Researcher: The target is MarR, a gammaproteobacterial regulator of multiple antibiotic resistance. The site is a helical stretch and its neighbouring loops, and the design is a 71-residue minibinder.

Target sequence: MSDKRISIASLRLRQKSNWPSMYEATHPAVLRILRASDIFMGQTAQSLKHLQLSHAEFDALATIRAQPAPYQISPTELCKTLLISSGGLTKLLYRLEAAGYITRPPSSEDRRSLLVQLSPKGKEIIESLVGPTKTLHTERLRNLTSEEQQQLDNLLDKVLADYES

Starting binder: MIEEIRKLTDDELNDKINELGEDLYYIAVRLGDPEAKILLERSAKLYDKYSDSFEGVVFIYMFLYDANKNR

Computed backbone of the complex, before any changes:
């Protein structure tokens, strides 16, 4: 209980009472999206601690694994494909290579360009995380029916449409 | 240079940083340049410490630009 945060509903009531112009300027759905993102990212980071993986490292490995075999991608395309914005792509790749999760083969299109390829060890690790990922995603949405989950997905897709073009 | 950098979006600046980082990685690791490897490792530490502000990200960009310019 020591780190329990104020609910969005309570935050909104304080604004309405003490700062009505900000209450009218903000939308509770936007505040709830931000709160949910923060909570969910923390849950994922916690679930990865036993593997000493950061959330960014997990996202990168998952993105590489999603490529067709042999699970190769350029650094530029990897950066554009990541689910969340990543700072310092080269730093991330250097650490993943040092851990043995990726290799950096040369590109056939540009001999000075290095690709990112999933190693067998990296493949084993990221594939082992499918079950825990399913558990987290199921638990996050457990208060919604299947219909409500689909509606939420559709609504968020609409919210993101202009940003994802 | 700084005024031009301030006009960039975060994504544009990140792309430039990633391009310079990959160039430095190639020199450091594939060409085996020990000074480039030191600079690469320093850039990673700078990112850990300073990447959560725009001014910090600009500083990281300039560090990488200088590291590559002398190569």
């Amino acid at each position: 209980m020591s780190d329990k945060r104020i609910s969005i509903a309570s935050l909104r009531l304080r604004q309405k009472s003490n700062w009505p112009s900000m209450y009218e300027a903000t939308h509770p759905a936007v505040l709830r999206i931000l709160r949910a993102s923060d909570i969910f990212m923390g849950q994922t980071a916690q679930s990865l601690k036993h593997l000493q993986l950061s959330h960014a490292e997990f996202d990168a490995l998952a993105t590489i694994r999603a490529q067709p075999a042999p699970y190769q991608i350029s650094p530029t395309e990897l950066c554009k494909t990541l689910l969340i914005s990543s700072g310092g792509l080269t730093k991330l790749l250097y650490r993943l290579e040092a851990a043995g999760y990726i290799t950096r083969p040369p590109s056939s299109e540009d001999r000075r360009s290095l690709l990112v390829q999933l190693s067998p060890k990296g493949k084993e690790i990221i594939e082992s995380l499918v079950g825990p990922t399913k558990t987290l995603h199921t638990e996050r949405l457990r208060n919604l029916t299947s219909e409500e989950q689909q509606q939420l997905d559709n609504l968020l897709d609409k919210v993101l449409a202009d940003y994802e073009s | 240079m700084i005024e031009e950098i301030r006009k960039l979006t975060d994504d544009e600046l990140n792309d430039k940083i990633n391009e310079l980082g990959e160039d430095l990685y190639y020199i450091a690791v594939r060409l085996g340049d020990p000074e480039a490897k030191i600079l690469l490792e320093r850039s990673a530490k700078l990112y850990d410490k300073y990447s959560d502000s725009f001014e910090g990200v600009v500083f990281i960009y300039m560090f990488l630009y200088d590291a590559n310019k002398n190569r």

How do they meet?

Modeller: All the structures and outcomes here are computed predictions about the interface, not measurements. The binder's second helix runs past target Leu89 and Thr90 toward the loop residues Arg104, Arg112 and Leu114. Its third helix faces target Gly87, Gly88, Lys91 and Tyr94. Each trial makes swaps in the binder and is compared with the reference, the best design so far.

Researcher: What does Asn18His/Gly21Ala do to the starting design?

Modeller: Predicted affinity falls sharply. In helix 2, Asn18 rests on target Leu89 and hydrogen-bonds to its backbone, while Gly21 grazes target Thr90. The variant has no reliable placement, so its contacts are unknown, and this trial cannot separate the swaps.

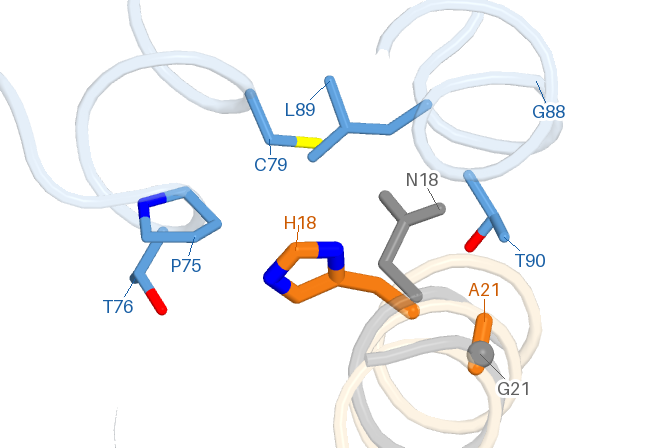
Asn18His/Gly21Ala near target Leu89 and Thr90, with old side chains gray, new ones orange and target residues blue. In every panel, a dashed line is a polar contact in that particular model; the text counts only contacts that most of the models share.

Researcher: And Asn18Asp/Glu22Leu/Tyr47Phe?

Modeller: It is predicted to impair binding severely, leaving the pose uncertain. Leucine cannot make Glu22's salt bridge to target Arg104, and phenylalanine lacks the hydroxyl of Tyr47, a helix 3 residue that hydrogen-bonds to the backbone of target Gly88. Aspartate also lacks Asn18's side-chain hydrogen-bond donor. Any of these could contribute.

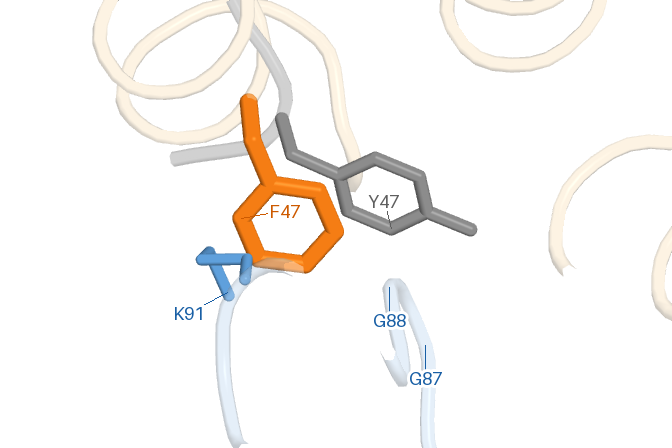
Tyr47Phe, laid onto the earlier pose, beside target Gly87, Gly88 and Lys91.

Researcher: How does Lys37Phe fare?

Modeller: The swap is predicted to destabilize the complex greatly. Lys37, in helix 3, only brushes target Tyr94, yet replacing its flexible, charged side chain with an aromatic ring leaves no dependable pose. The contacts do not explain this.

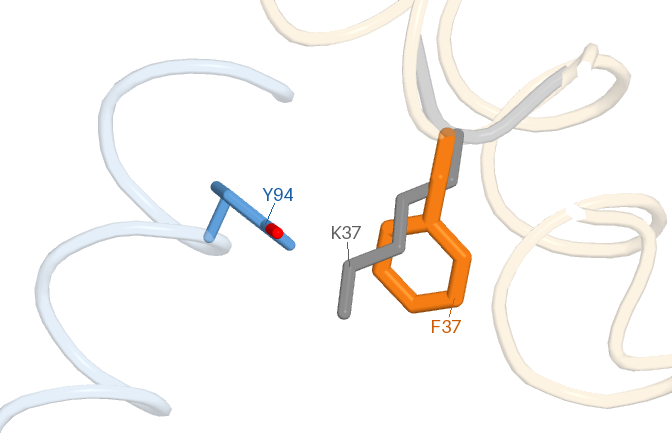
Lys37Phe, superimposed on the earlier pose, with target Tyr94.

Researcher: What about Asn14Gln/Gly21Ala?

Modeller: The modelled interface deteriorates badly. Asn14, in helix 2, has only glancing contact with target Ser86 and Gly87. Glutamine extends its amide by one carbon, and alanine adds a methyl near target Thr90, but the variant is placed too uncertainly to show what either does.

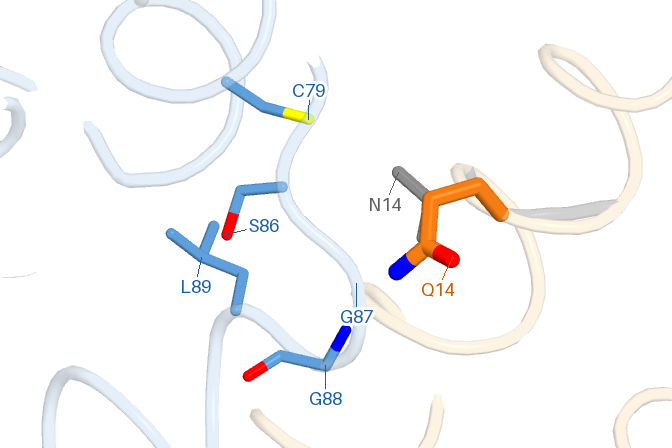
Asn14Gln, laid onto the earlier pose, near target Ser86 and Gly87.

Researcher: And Asn14Gln/Arg30Pro?

Modeller: Predicted affinity falls steeply, with no trustworthy pose. Arg30, in helix 2, hydrogen-bonds to the backbone of target Arg104 and lies against target Leu114. Proline lacks that reach and tends to disrupt helices, a plausible cause, although it is not tested alone.

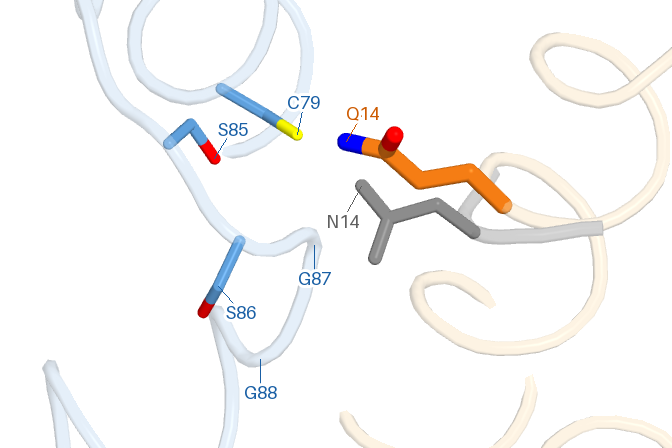
Asn14Gln with target Ser85, Ser86 and Gly87.

Researcher: What does Gly21Ala do by itself?

Modeller: It is predicted to impair binding greatly. Glycine's faint contact with target Thr90 gives way to a complex with no settled arrangement. On the starting design, then, this methyl is enough for a large loss, though the contacts do not reveal why.

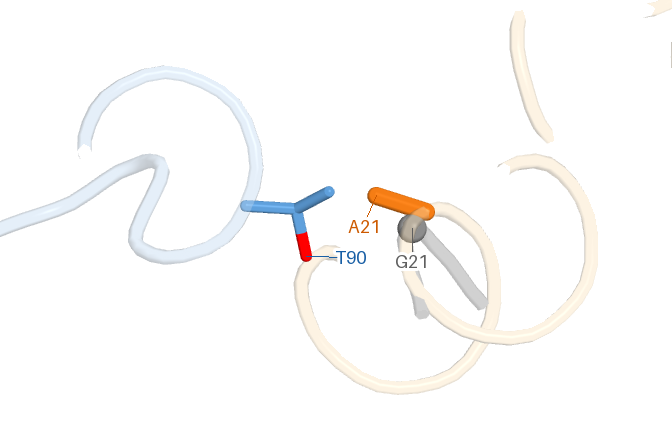
Gly21Ala opposite target Thr90.

Researcher: And Gly21Asp?

Modeller: Predicted affinity again falls a long way. Aspartate brings bulk and negative charge to a spot close to target Thr90. The starting interface may accommodate a side chain here poorly, but without a credible pose that is an inference.

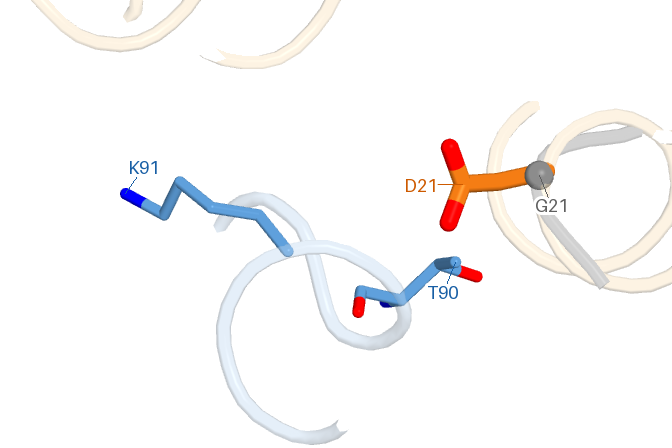
Gly21Asp, overlaid on the earlier pose, with target Thr90 and Lys91.

Researcher: What happens with Arg30Gly?

Modeller: The modelled interface deteriorates. The hydrogen bond to the backbone of target Arg104 disappears, and glycine scarcely reaches target Leu114. Binder Val29 now rests on that leucine, apparently without making up for the long arginine side chain.

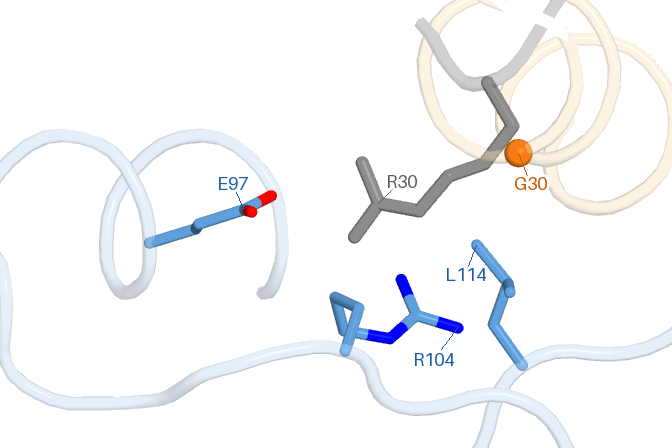
Arg30Gly with target Glu97, Arg104 and Leu114.

Researcher: How about Glu22Leu alone?

Modeller: It is predicted to destabilize the complex severely. Glu22, in helix 2, touches target Pro75, hydrogen-bonds to target Thr90 and pairs with target Arg104. The leucine variant cannot be placed with confidence, which suggests that a hydrophobic side chain is a poor substitute for a carboxylate facing a hydroxyl and a positive charge.

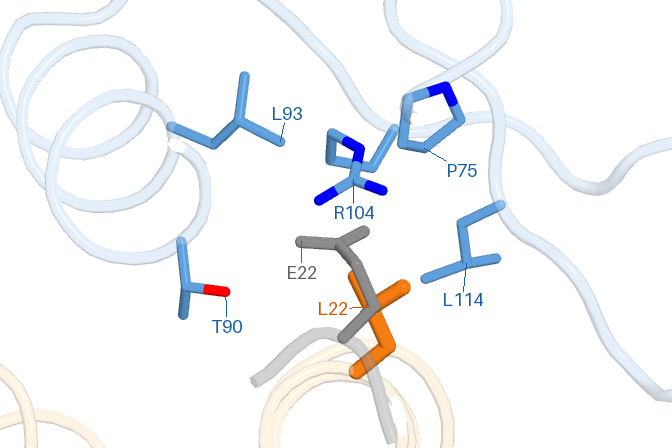
Glu22Leu among target Pro75, Thr90 and Arg104.

Researcher: What comes of Asn18Val/Tyr26Asp/Leu40Asn?

Modeller: Predicted affinity falls heavily, and the pose is unresolved. Valine has no amide to offer the backbone of target Leu89. Tyr26 in helix 2 covers target Arg112 and Leu114, and Leu40 in helix 3 meets target Tyr94. Smaller polar replacements probably pack less well, but their shares of the loss are unknown.

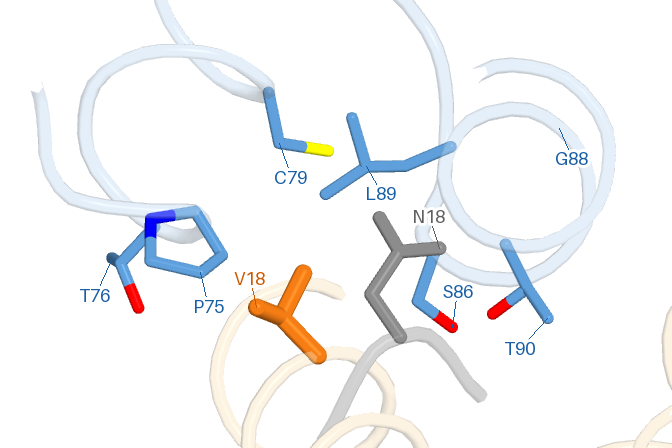
Asn18Val near target Pro75, Leu89 and Thr90.

Researcher: And Tyr26Phe/Tyr47Phe?

Modeller: The pair is predicted to impair binding strongly. Both rings remain and only their hydroxyls go, yet no convincing pose emerges. Losing Tyr47's hydrogen bond to target Gly88 could matter, as could the change beside target Arg112.

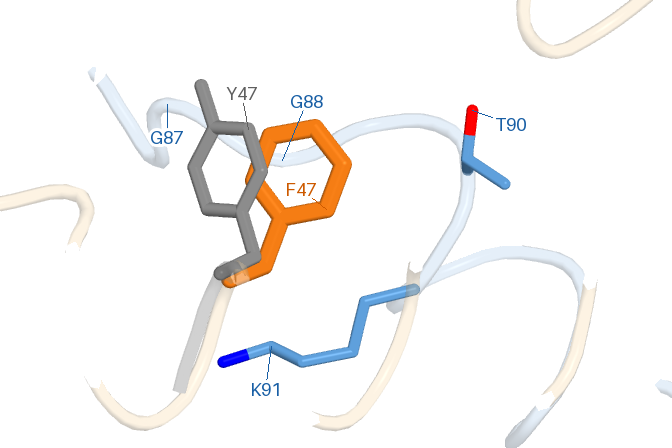
Tyr47Phe with target Gly87, Gly88 and Lys91.

Researcher: What about Asn18Leu/Tyr26Asn/Leu40Phe?

Modeller: The modelled interface deteriorates severely. The swaps remove the amide at target Leu89, take away the ring over target Arg112 and Leu114, and enlarge the side chain at target Tyr94. With the placement in doubt, lost contacts cannot be told apart from crowding.

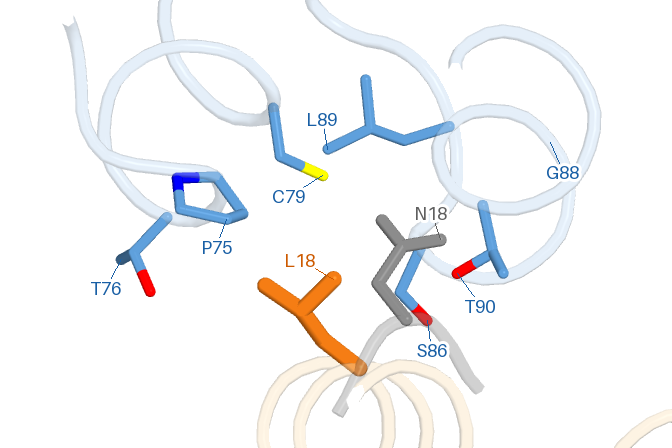
Asn18Leu near target Ser86, Leu89 and Thr90.

Researcher: How does Lys37Glu/Tyr47Phe do?

Modeller: Predicted affinity falls sharply, with no reliable pose. One swap reverses a charge at the edge of target Tyr94, and the other removes the hydroxyl near target Gly88. Tyr47Phe recurs in poor variants, but always with other swaps. The starting design is still the reference.

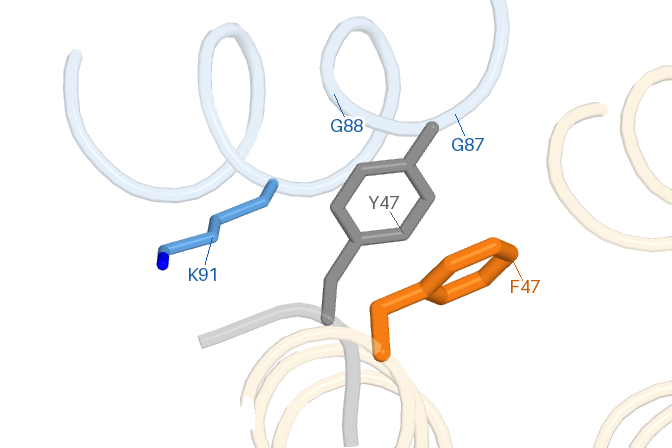
Tyr47Phe beside target Gly87, Gly88 and Lys91.

Researcher: And Asn14Gln/Asn18His/Met62Asn?

Modeller: Predicted affinity rises, and this becomes the reference. Where Asn14 hardly reached the target, Gln14 lies against Ser85 and Gly87, hydrogen-bonds to the Gly87 backbone and uses its own backbone to bond with Ser86. His18 gives up the hydrogen bond to target Leu89 but packs against both that residue and Ser86. Binder Asp15 also gains hydrogen bonding to Ser86, while binder Glu22 and Tyr26 lose their packing on target Pro75 and Leu114, respectively. Position 62, in helix 4, has no steady target contact before or after.

The new polar network is a likely explanation, since small serines and glycines leave the target backbone accessible. Still, no single swap earns the credit, and both Gln14 and His18 appear in earlier, poorer combinations.

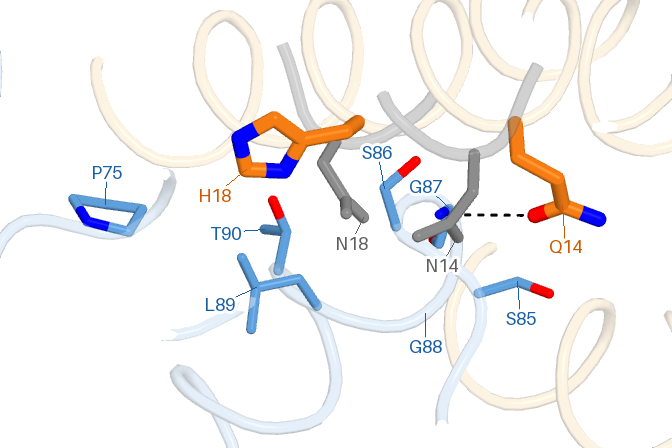
Asn14Gln/Asn18His with target Ser85, Ser86, Gly87 and Leu89.

Researcher: What does Leu31Glu/Ala44Phe do to that design?

Modeller: The modelled interface improves, and both swaps join the reference. Ala44, in helix 3, touches only target Lys91, whereas Phe44 spans target Thr90, Lys91 and Tyr94. A broad ring plausibly suits the threonine methyl, lysine's carbon chain and the tyrosine ring. Position 31, in helix 2, makes no lasting target contact with either side chain, but an indirect contribution remains possible.

Elsewhere, binder Tyr26 regains target Leu114. Binder Gln14 loses its packing and backbone-to-backbone bond with target Gly87, and binder Tyr47 no longer rests on target Lys91.

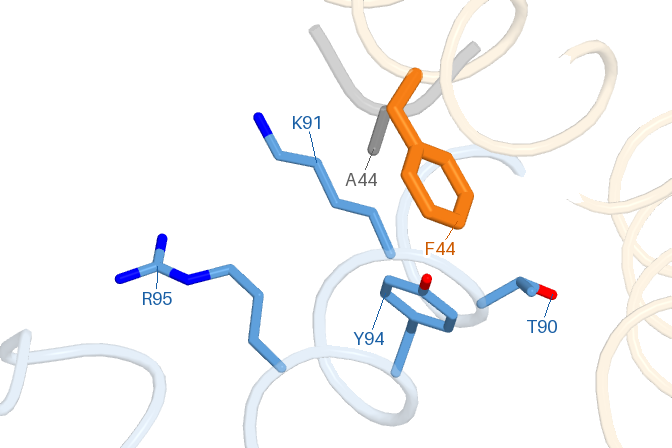
Ala44Phe with target Thr90, Lys91 and Tyr94.

Researcher: How about His18Asp?

Modeller: It is predicted to impair binding, so His18 stays. Aspartate keeps contact with target Leu89 but loses Ser86, and binder Gln14 loses its hold on target Ser85, Ser86 and Gly87. Binder Glu22 picks up packing on target Pro75 and a bond from its backbone to target Thr90, evidently too little to compensate. The histidine ring may help seat this end of the helix.

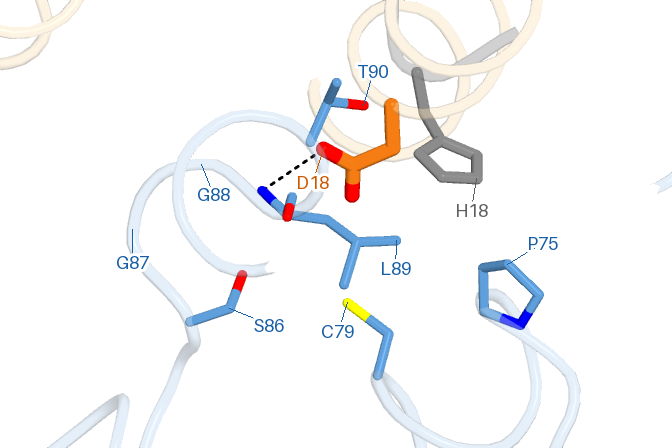
His18Asp near target Pro75, Ser86 and Leu89.

Researcher: And Gln14Leu/Tyr26Phe?

Modeller: Predicted affinity falls steeply, and the reference is unchanged. Leu14 keeps the bond from its own backbone to target Ser86, but loses the packing on Ser85 and the hydrogen bond to the Gly87 backbone. Phe26 still covers target Arg112 and Leu114, and binder Tyr47 gains a hydrogen bond to target Ser85. The contacts point toward the missing glutamine amide, though the trial does not isolate it.

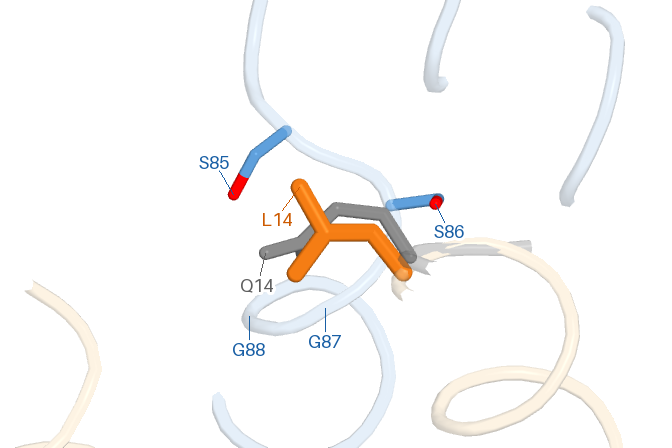
Gln14Leu with target Ser85, Ser86 and Gly87.

Researcher: What does Gly21Ala do on the current reference?

Modeller: It is predicted to stabilize the complex, and it is kept. Alanine's methyl packs against target Thr90, which glycine only skims. The same swap is strongly unfavorable on the starting design, so its effect depends on the rest of the binder. Perhaps the intervening swaps seat the helix so that the methyl fits.

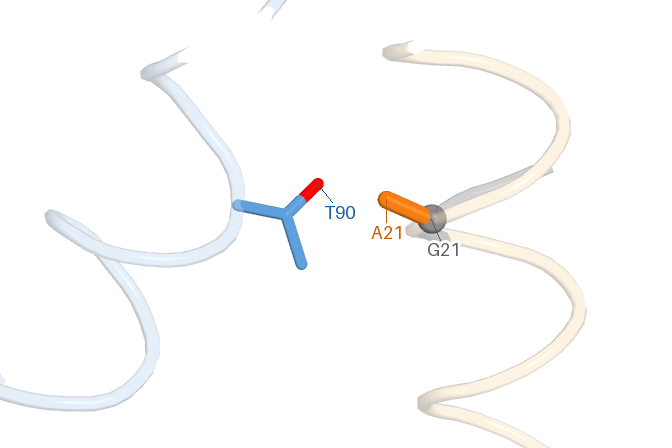
Gly21Ala beside target Thr90.

Researcher: Which design is best overall?

Modeller: The one carrying Asn14Gln/Asn18His/Gly21Ala/Leu31Glu/Ala44Phe/Met62Asn. Its predicted affinity is far above that of the start, and its interface is modelled with confidence.

Final binder: MIEEIRKLTDDELQDKIHELAEDLYYIAVREGDPEAKILLERSFKLYDKYSDSFEGVVFIYNFLYDANKNR

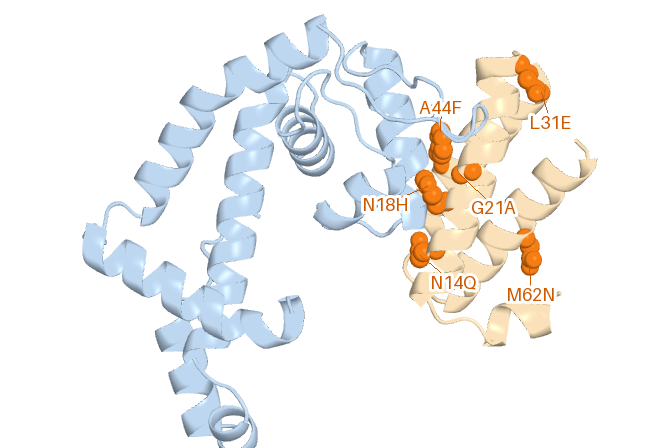
The final complex, with the target pale blue, the binder pale orange and side chains that differ from the start as orange spheres.

Researcher: What does this target want from a binder?

Modeller: At target Ser85 to Leu89, the predictions favor polar binder residues: Gln14 and Asp15 for hydrogen bonds, and His18 for packing. Further along helix 2, they favor an acid at 22 to link target Thr90 and Arg104. Binder Tyr25 and Tyr26 cover target Leu114 and the nearby arginines, while the long binder Arg30 reaches the target Arg104 backbone and, in the final design, forms a salt bridge with target Glu97.

In helix 3, the favored design sets an aromatic ring at 44 across target Thr90, Lys91 and Tyr94. Binder Leu40 and Glu41 also meet Tyr94, binder Tyr47 bonds to the target Gly88 backbone, and binder Asp48 pairs with Lys91. Positions 15, 25, 41 and 48 are never varied, so their roles rest on contacts alone.

Single swaps argue against leucine at 22, glycine at 30, aspartate at 18 or 21, and phenylalanine at 37. Combined swaps suggest, less firmly, keeping the amide at 14 and the hydroxyl at 47. The predictions favor alanine at 21 only with the other retained swaps in place, so a swap rejected early can be worth revisiting once the interface around it has changed.